# A nanobody against a nucleotidyltransferase domain

How can a binder grip a surface that mixes greasy side chains with charges and exposed backbone? Covering the greasy parts is generally favorable, but polar groups that lose their water need new partners. This site, a helix and the loop after it, poses that problem. It belongs to a polymerase beta nucleotidyltransferase domain-containing protein from unclassified Candidatus Margulisiibacteriota.

Target sequence: MTRQQYLEIIKNKIKKYNVLSVYIFGSYAKGTDQENSDIDLLMILDDDQQTEQVVNALSIELFPREYPIDILAYTRNQIKSKLKWNTFFQSIKKEGILIYGQDVIRVD

Starting nanobody: QVQLVESGGGLVQAGGSLRLSCAASGFLSGILVMAWYRQAPGKEREWVAAITYLGGIIKYADSVKGRFTISRDNAKNTVYLQMNSLKPEDTAVYYCYVESYISYWGQGTQVTVSA

The two are predicted to dock like this:
């Protein structure tokens, strides 16, 4: 199974969690990924959702891993603060690829 | 610093049962998933069962559904695998796996099921 095919599976499974958006970041987003590189996902949820519950449920649903996955999840309010102050999240805003939902980090 | 120690393996006749344990020692934070894998001679390591630390959500490989039960005791940082109705094809080294910030593997415990 290719990484692109695996990402489509992930996108289909994400739909039931009613998330606002999902981005890929890291080496895969930059085109520098290798065979063992993680698939790095950033999920943005509504402010009334519990991020740990969504991450845990999705994580077990994707077990066993076809590729290594790192899943980060934040609510809209949480990510707003991170984008303002945190250089890691600012790099995701610059280089991240939206794969699901609406672009909530690069809106004018 | 983290060590995973499996126990409970051994020799058993087909149709029998074994209970595997895996105790984690050292400082562990951020545990997401605890799991069992196995590797038969001449084969690649394969996943058997997984359980989430938070919420206890369980998933099994199709080959063991209905026969194996995974459980955990978070107070003891221990994960268990109850193996019932064992078959010769279940013969393998069984490995404990813990996924947190990084992945940890145990040393393995041998399970041998005779016909």
């Amino acid at each position: 199974m290719t990484r692109q095919q695996y990402l489509e599976i992930i996108k289909n499974k994400i739909k039931k969690y009613n998330v606002l958006s999902v981005y890929i970041f890291g080496s895969y987003a930059k085109g520098t990924d290798q065979e063992n590189s993680d698939i790095d996902l950033l999920m943005i949820l509504d402010d009334d959702q519990q991020t740990e519950q969504v991450v845990n449920a999705l994580s077990i649903e994707l077990f066993p891993r076809e590729y290594p996955i790192d899943i980060l999840a934040y609510t809209r309010n949480q990510i707003k603060s991170k984008l303002k102050w945190n250089t890691f999240f600012q790099s995701i805003k610059k280089e991240g690829i939206l794969i699901y939902g609406q672009d909530v980090i690069r809106v004018d | 610093q983290v060590q995973l120690v499996e126990s409970g393996g051994g020799l058993v006749q087909a149709g029998g049962s074994l209970r595997l344990s895996c105790a984690a020692s050292g400082f562990l934070s951020g545990i997401l998933v605890m799991a069992w894998y196995r590797q038969a001679p001449g084969k690649e390591r394969e996943w058997v069962a997984a359980i989430t630390y938070l919420g206890g959500i369980i998933k099994y490989a199709d080959s063991v559904k209905g026969r194996f039960t995974i459980s955990r005791d978070n107070a003891k940082n221990t994960v268990y695998l109850q193996m019932n109705s064992l078959k010769p094809e279940d013969t393998a080294v069984y490995y404990c796996y813990v996924e947190s910030y990084i992945s940890y593997w145990g040393q393995g415990t041998q399970v041998t099921v005779s016909a």

All structures and outcomes here are computed, so they are plausible estimates rather than measurements. Numbering runs sequentially along each chain, without an antibody scheme. Every swap is in the nanobody, and each variant is built on and compared with the running best, initially the starting design.

## Facing the target's loop

What happens with Val33Phe in CDR1 and Tyr97Ile in CDR3?

Result: The pair is predicted to impair binding. Both original residues pack against the target's Phe63, whereas the variant has no reliable placement. Enlarging one wall of this pocket while shrinking another may spoil the fit, but neither swap can be blamed alone.

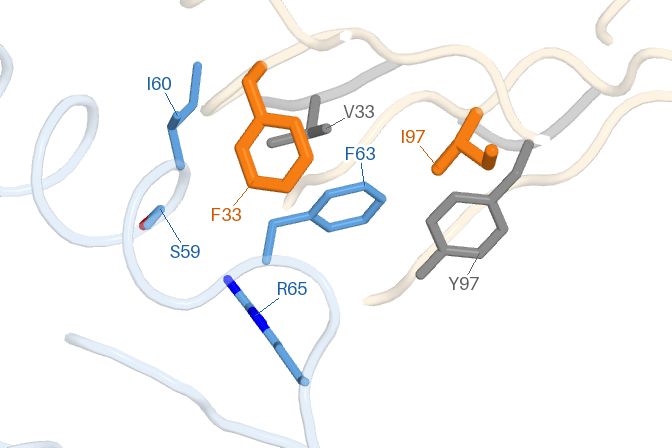
Val33Phe and Tyr97Ile near target Phe63 and Arg65, with old side chains in gray, new ones in orange and target residues in blue. Here and below, any dashes link polar atoms that lie close in one sampled model; the description keeps to bonds found in a majority of the models.

How does Glu99Lys, in CDR3, fare?

Result: It underperforms in silico. Glu99 forms a salt bridge with the target's Arg65, and with lysine the binding pose becomes uncertain. Replacing an attraction with two neighboring positive charges is the likely cause.

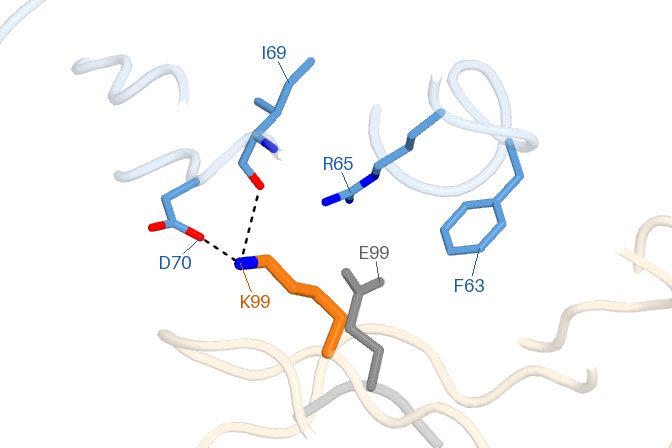
Glu99Lys near target Arg65 and Asp70.

## Along the helix and its end

What follows from Leu54Ile and Ile57Leu in CDR2?

Result: Together they are predicted to be helpful, and this variant becomes the running best. Position 54 still packs against target Glu52, and position 57 against target Ala57 and Ile60. The backbone of Ile54 gains a hydrogen bond to target Asn56. The altered branching may seat the loop better, though the swaps' separate shares are unknown.

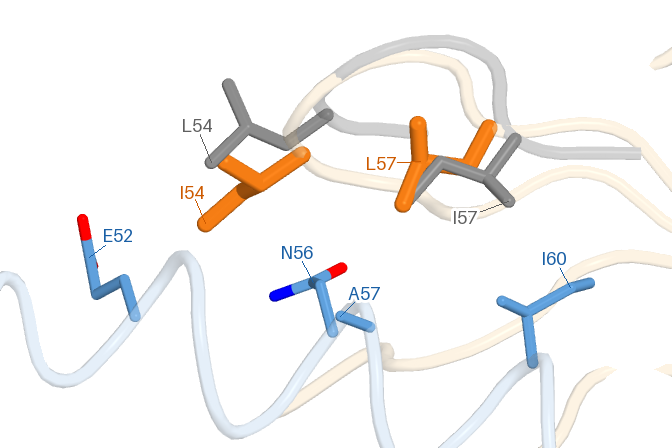
Leu54Ile and Ile57Leu with target Glu52, Asn56, Ala57 and Ile60.

What does Lys59Tyr do in CDR2?

Result: It is predicted to be severely damaging. Lys59 lies against target Ile60 and hydrogen-bonds to the backbone of target Phe63. With tyrosine, no dependable pose emerges. A rigid ring probably cannot mimic a flexible chain that delivers a charged donor to backbone oxygens.

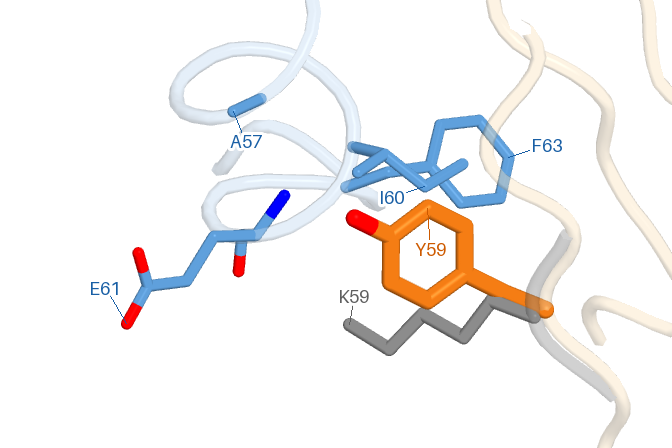
Lys59Tyr, laid onto the earlier design's pose, near target Ile60, Glu61 and Phe63.

What about Leu32Gln in CDR1 with Ser100Leu in CDR3?

Result: The pair is predicted to be harmless but brings no gain, so it is not kept. Leu32 packs on target Ser59, while glutamine hydrogen-bonds to that serine and packs on target Val55, apparently an even trade. Position 100 makes no lasting contact either way.

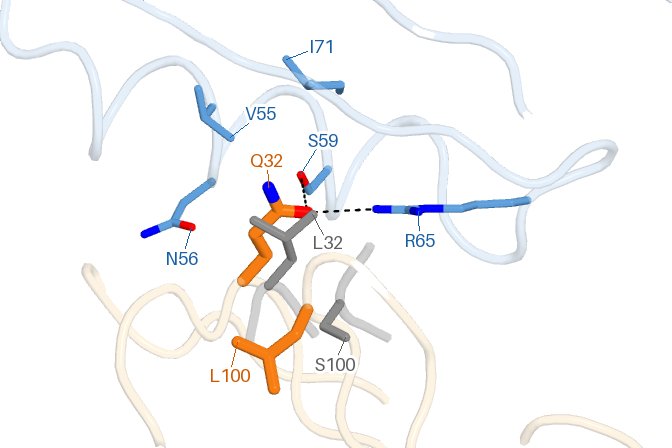
Leu32Gln and Ser100Leu with target Val55, Ser59 and Arg65.

How do Leu32Phe in CDR1 and Leu57Val in CDR2 compare?

Result: This variant underperforms the running best in silico. The two leucines rest on the helix, Leu32 at target Ser59 and Leu57 at target Ala57 and Ile60. Their replacements leave the pose unresolved. The ring may be too bulky or valine's branching awkward, but the two possibilities are not separated.

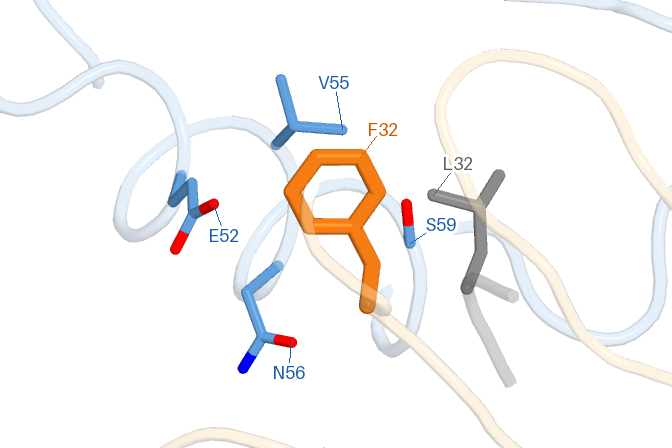
Leu32Phe near target Val55, Asn56 and Ser59.

## Around the loop and the helix end

What comes of Lys59Met in CDR2 with Tyr101Arg in CDR3?

Result: Binding is predicted to be greatly impaired. Lys59 bonds to the target's backbone and Tyr101 packs on target Asp70, but the variant cannot be placed with confidence. Methionine has roughly lysine's shape without its donor group, which suggests that the polar tip matters. Losing the tyrosine could also contribute.

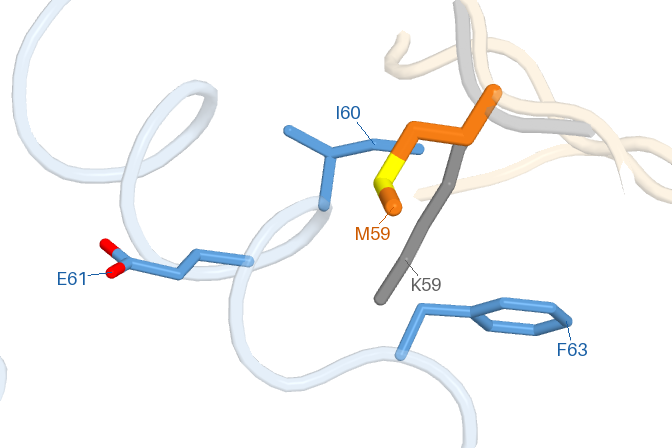
Lys59Met, laid onto the earlier design's pose, near target Ile60, Glu61 and Phe63.

What is the effect of Val33Phe in CDR1 with Ile102Val in CDR3?

Result: The combination is predicted to be very harmful and yields no trustworthy pose. Val33 touches target Phe63, while Ile102 has no regular partner. Both variants carrying Phe33 lose ground, so crowding of the pocket by a second ring is a reasonable inference, although that swap is never tested alone.

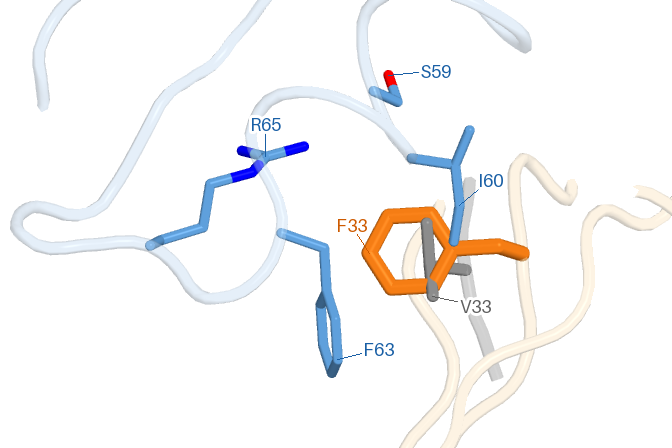
Val33Phe near target Ser59, Ile60 and Phe63.

How does CDR3 respond to Tyr97Ser and Glu99Val?

Result: The swaps are predicted to be damaging. Ser97 no longer reaches target Phe63. Val99 only grazes that ring and gives up glutamate's packing and salt bridge with target Arg65. Either loss could account for the decline.

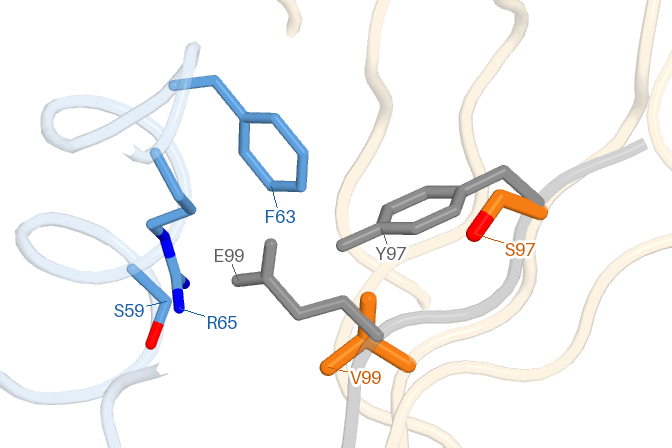
Tyr97Ser and Glu99Val with target Ser59, Phe63 and Arg65.

## CDR2 against the helix

What happens with Ile51Leu and Leu57Pro?

Result: The variant underperforms by a wide margin in silico. Ile51 only brushes target Ile60, whereas Leu57 packs on target Ala57 and Ile60. After the swaps, the pose is in doubt. Proline restricts the backbone and removes its amide hydrogen, which may distort CDR2, though Leu51 could share the blame.

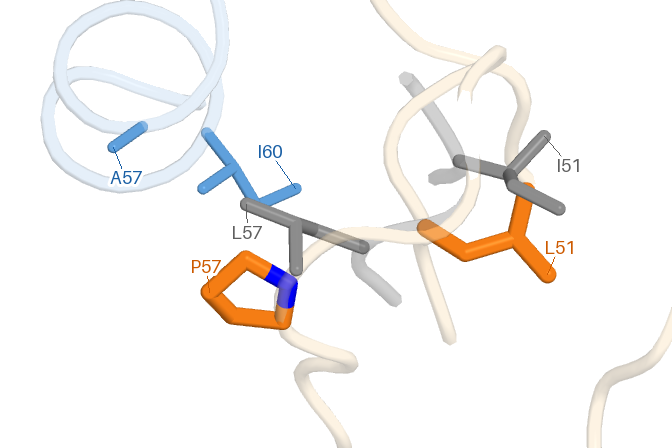
Ile51Leu and Leu57Pro near target Ala57 and Ile60.

And with Tyr53Lys and Lys59Arg?

Result: These are predicted to be tolerated, and the running best is unchanged. Position 53 has no consistent contact before or after. Arg59 keeps the packing on target Ile60 and hydrogen-bonds to the backbone of target Ile60, Glu61 and Phe63. A long, positive donor seems to suit this spot, though the extra bonds bring no evident gain.

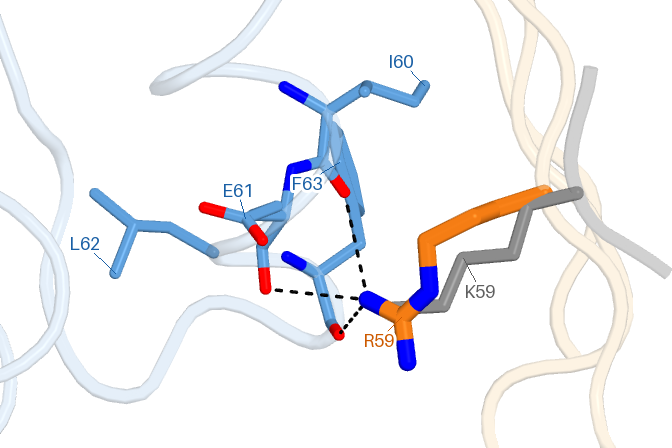
Lys59Arg with target Ile60, Glu61, Leu62 and Phe63.

What do Leu57Ser and, in CDR3, Ser100Ala change?

Result: They are predicted to be neutral and are not carried forward. Ser57 loses leucine's packing on target Ala57 and scarcely meets target Ile60, while position 100 remains without a steady partner. That packing thus seems dispensable, so lost bulk alone is unlikely to explain the earlier valine and proline variants.

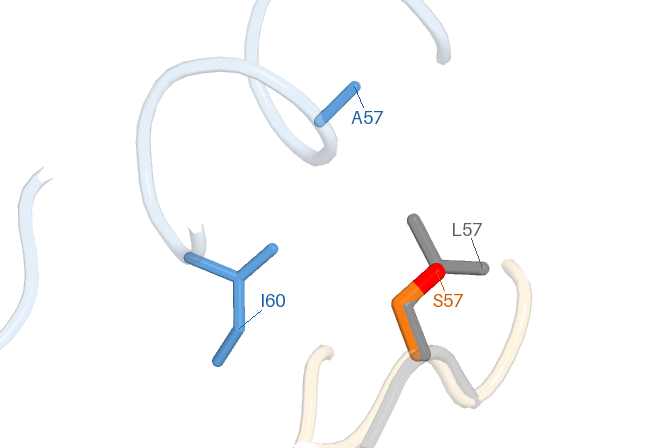
Leu57Ser near target Ala57 and Ile60.

How does Gly55Val perform?

Result: It is predicted to improve binding and becomes the running best. Glycine has no stable contact, but valine packs on target Gln53 and Asn56 and hydrogen-bonds to Asn56 through its own backbone. The nanobody's Thr52 also gains a bond to Asn56, while Ile54 loses its own. The new side chain probably fills unused space and resettles the loop.

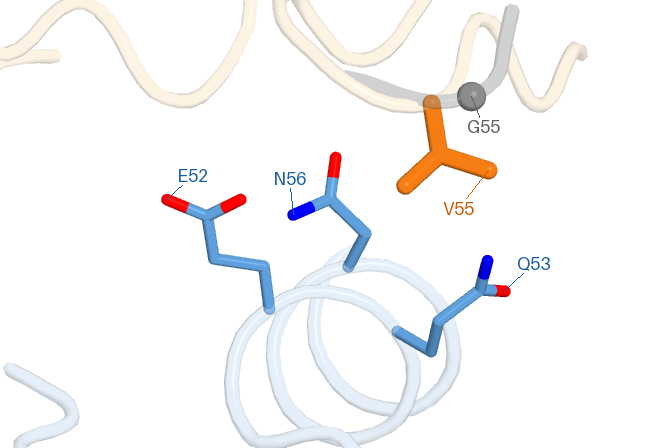
Gly55Val with target Glu52, Gln53 and Asn56.

What is the outcome of Lys59Asn?

Result: The swap is predicted to be harmful. Asparagine still packs on target Ile60, but lysine's bonds to the backbone of target Glu61 and Phe63 disappear. Polarity alone seems insufficient, since this neutral donor is probably too short.

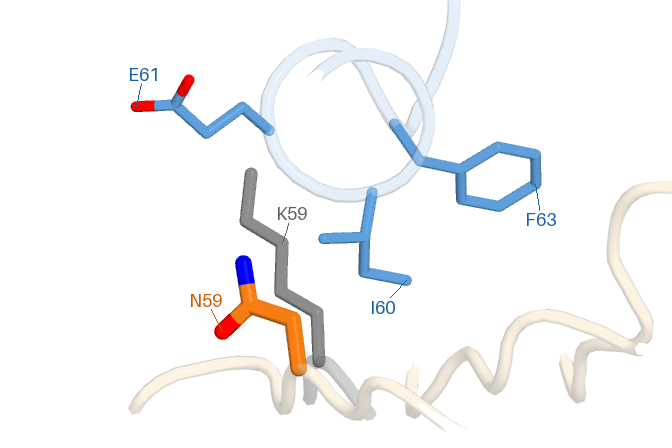
Lys59Asn near target Ile60, Glu61 and Phe63.

## CDR1 and the tip of CDR2

What follows from Val33Ile and Ile54Pro?

Result: The pair is predicted to be advantageous and is adopted as the running best. Ile33 retains valine's contact with target Phe63 and also reaches target Ser59. Pro54 packs on target Glu52, which Ile54 by now only skims. The nanobody also gains hydrogen bonds from the Tyr53 backbone to target Asn56 and from Lys59 to the backbone of target Ile60. A snugger pocket, a stiffer turn or both may be responsible.

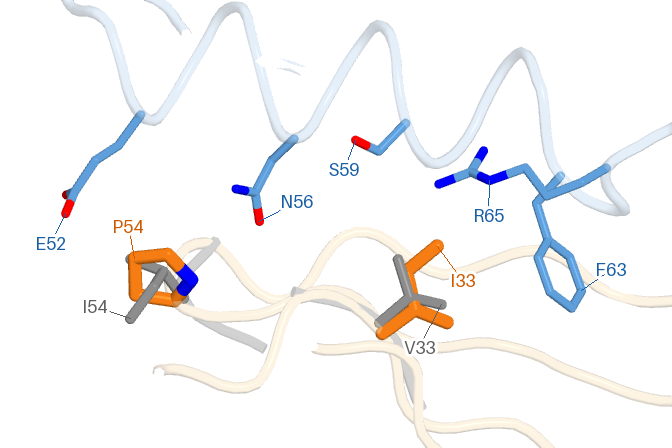
Val33Ile and Ile54Pro with target Glu52, Asn56, Ser59 and Phe63.

How do Leu28Thr in CDR1 and Tyr53Leu in CDR2 fare?

Result: Binding is predicted to stay about the same, so neither is kept. Position 28 makes no sustained contact in either form. Position 53 bonds to target Asn56 through its backbone, which leucine supplies just as tyrosine does.

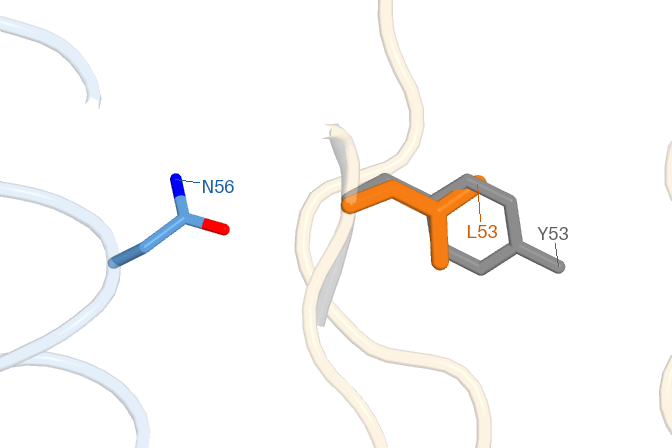
Tyr53Leu beside target Asn56.

## What this target wants

The overall best design carries Val33Ile, Leu54Pro (by way of isoleucine), Gly55Val and Ile57Leu. It far outperforms the start in silico, though its predicted interface is only moderately certain.

Final nanobody: QVQLVESGGGLVQAGGSLRLSCAASGFLSGILIMAWYRQAPGKEREWVAAITYPVGLIKYADSVKGRFTISRDNAKNTVYLQMNSLKPEDTAVYYCYVESYISYWGQGTQVTVSA

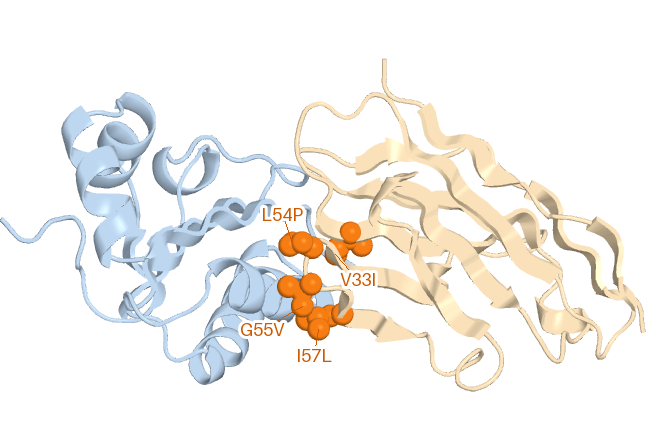
The final complex, with the target in pale blue, the nanobody in pale orange and side chains that differ from the start as orange spheres.

The predictions favor enclosing target Phe63 in a pocket formed by the nanobody's Ile33, Ala35, Tyr37, Trp47, Ala50 and Tyr97. A modest aliphatic side chain suits position 33, and variants replacing Tyr97 fall behind, though always with a second swap. Beside this pocket, the favored residues are an acid at 99 for target Arg65 and lysine or arginine at 59 for the target's backbone.

Along the helix, the predictions favor valine at 55 and, alongside Ile33, proline at 54, in a CDR2 loop that hydrogen-bonds to target Asn56. Position 32 accepts leucine or glutamine, position 57 accepts leucine or serine, and the side chains at 28, 53 and 100 appear forgiving.

The swaps to avoid, on these predictions, are lysine at 99 and short, aromatic or nonpolar residues at 59. Phenylalanine at 32 or 33 and proline or valine at 57 are also suspect, on evidence from paired swaps only.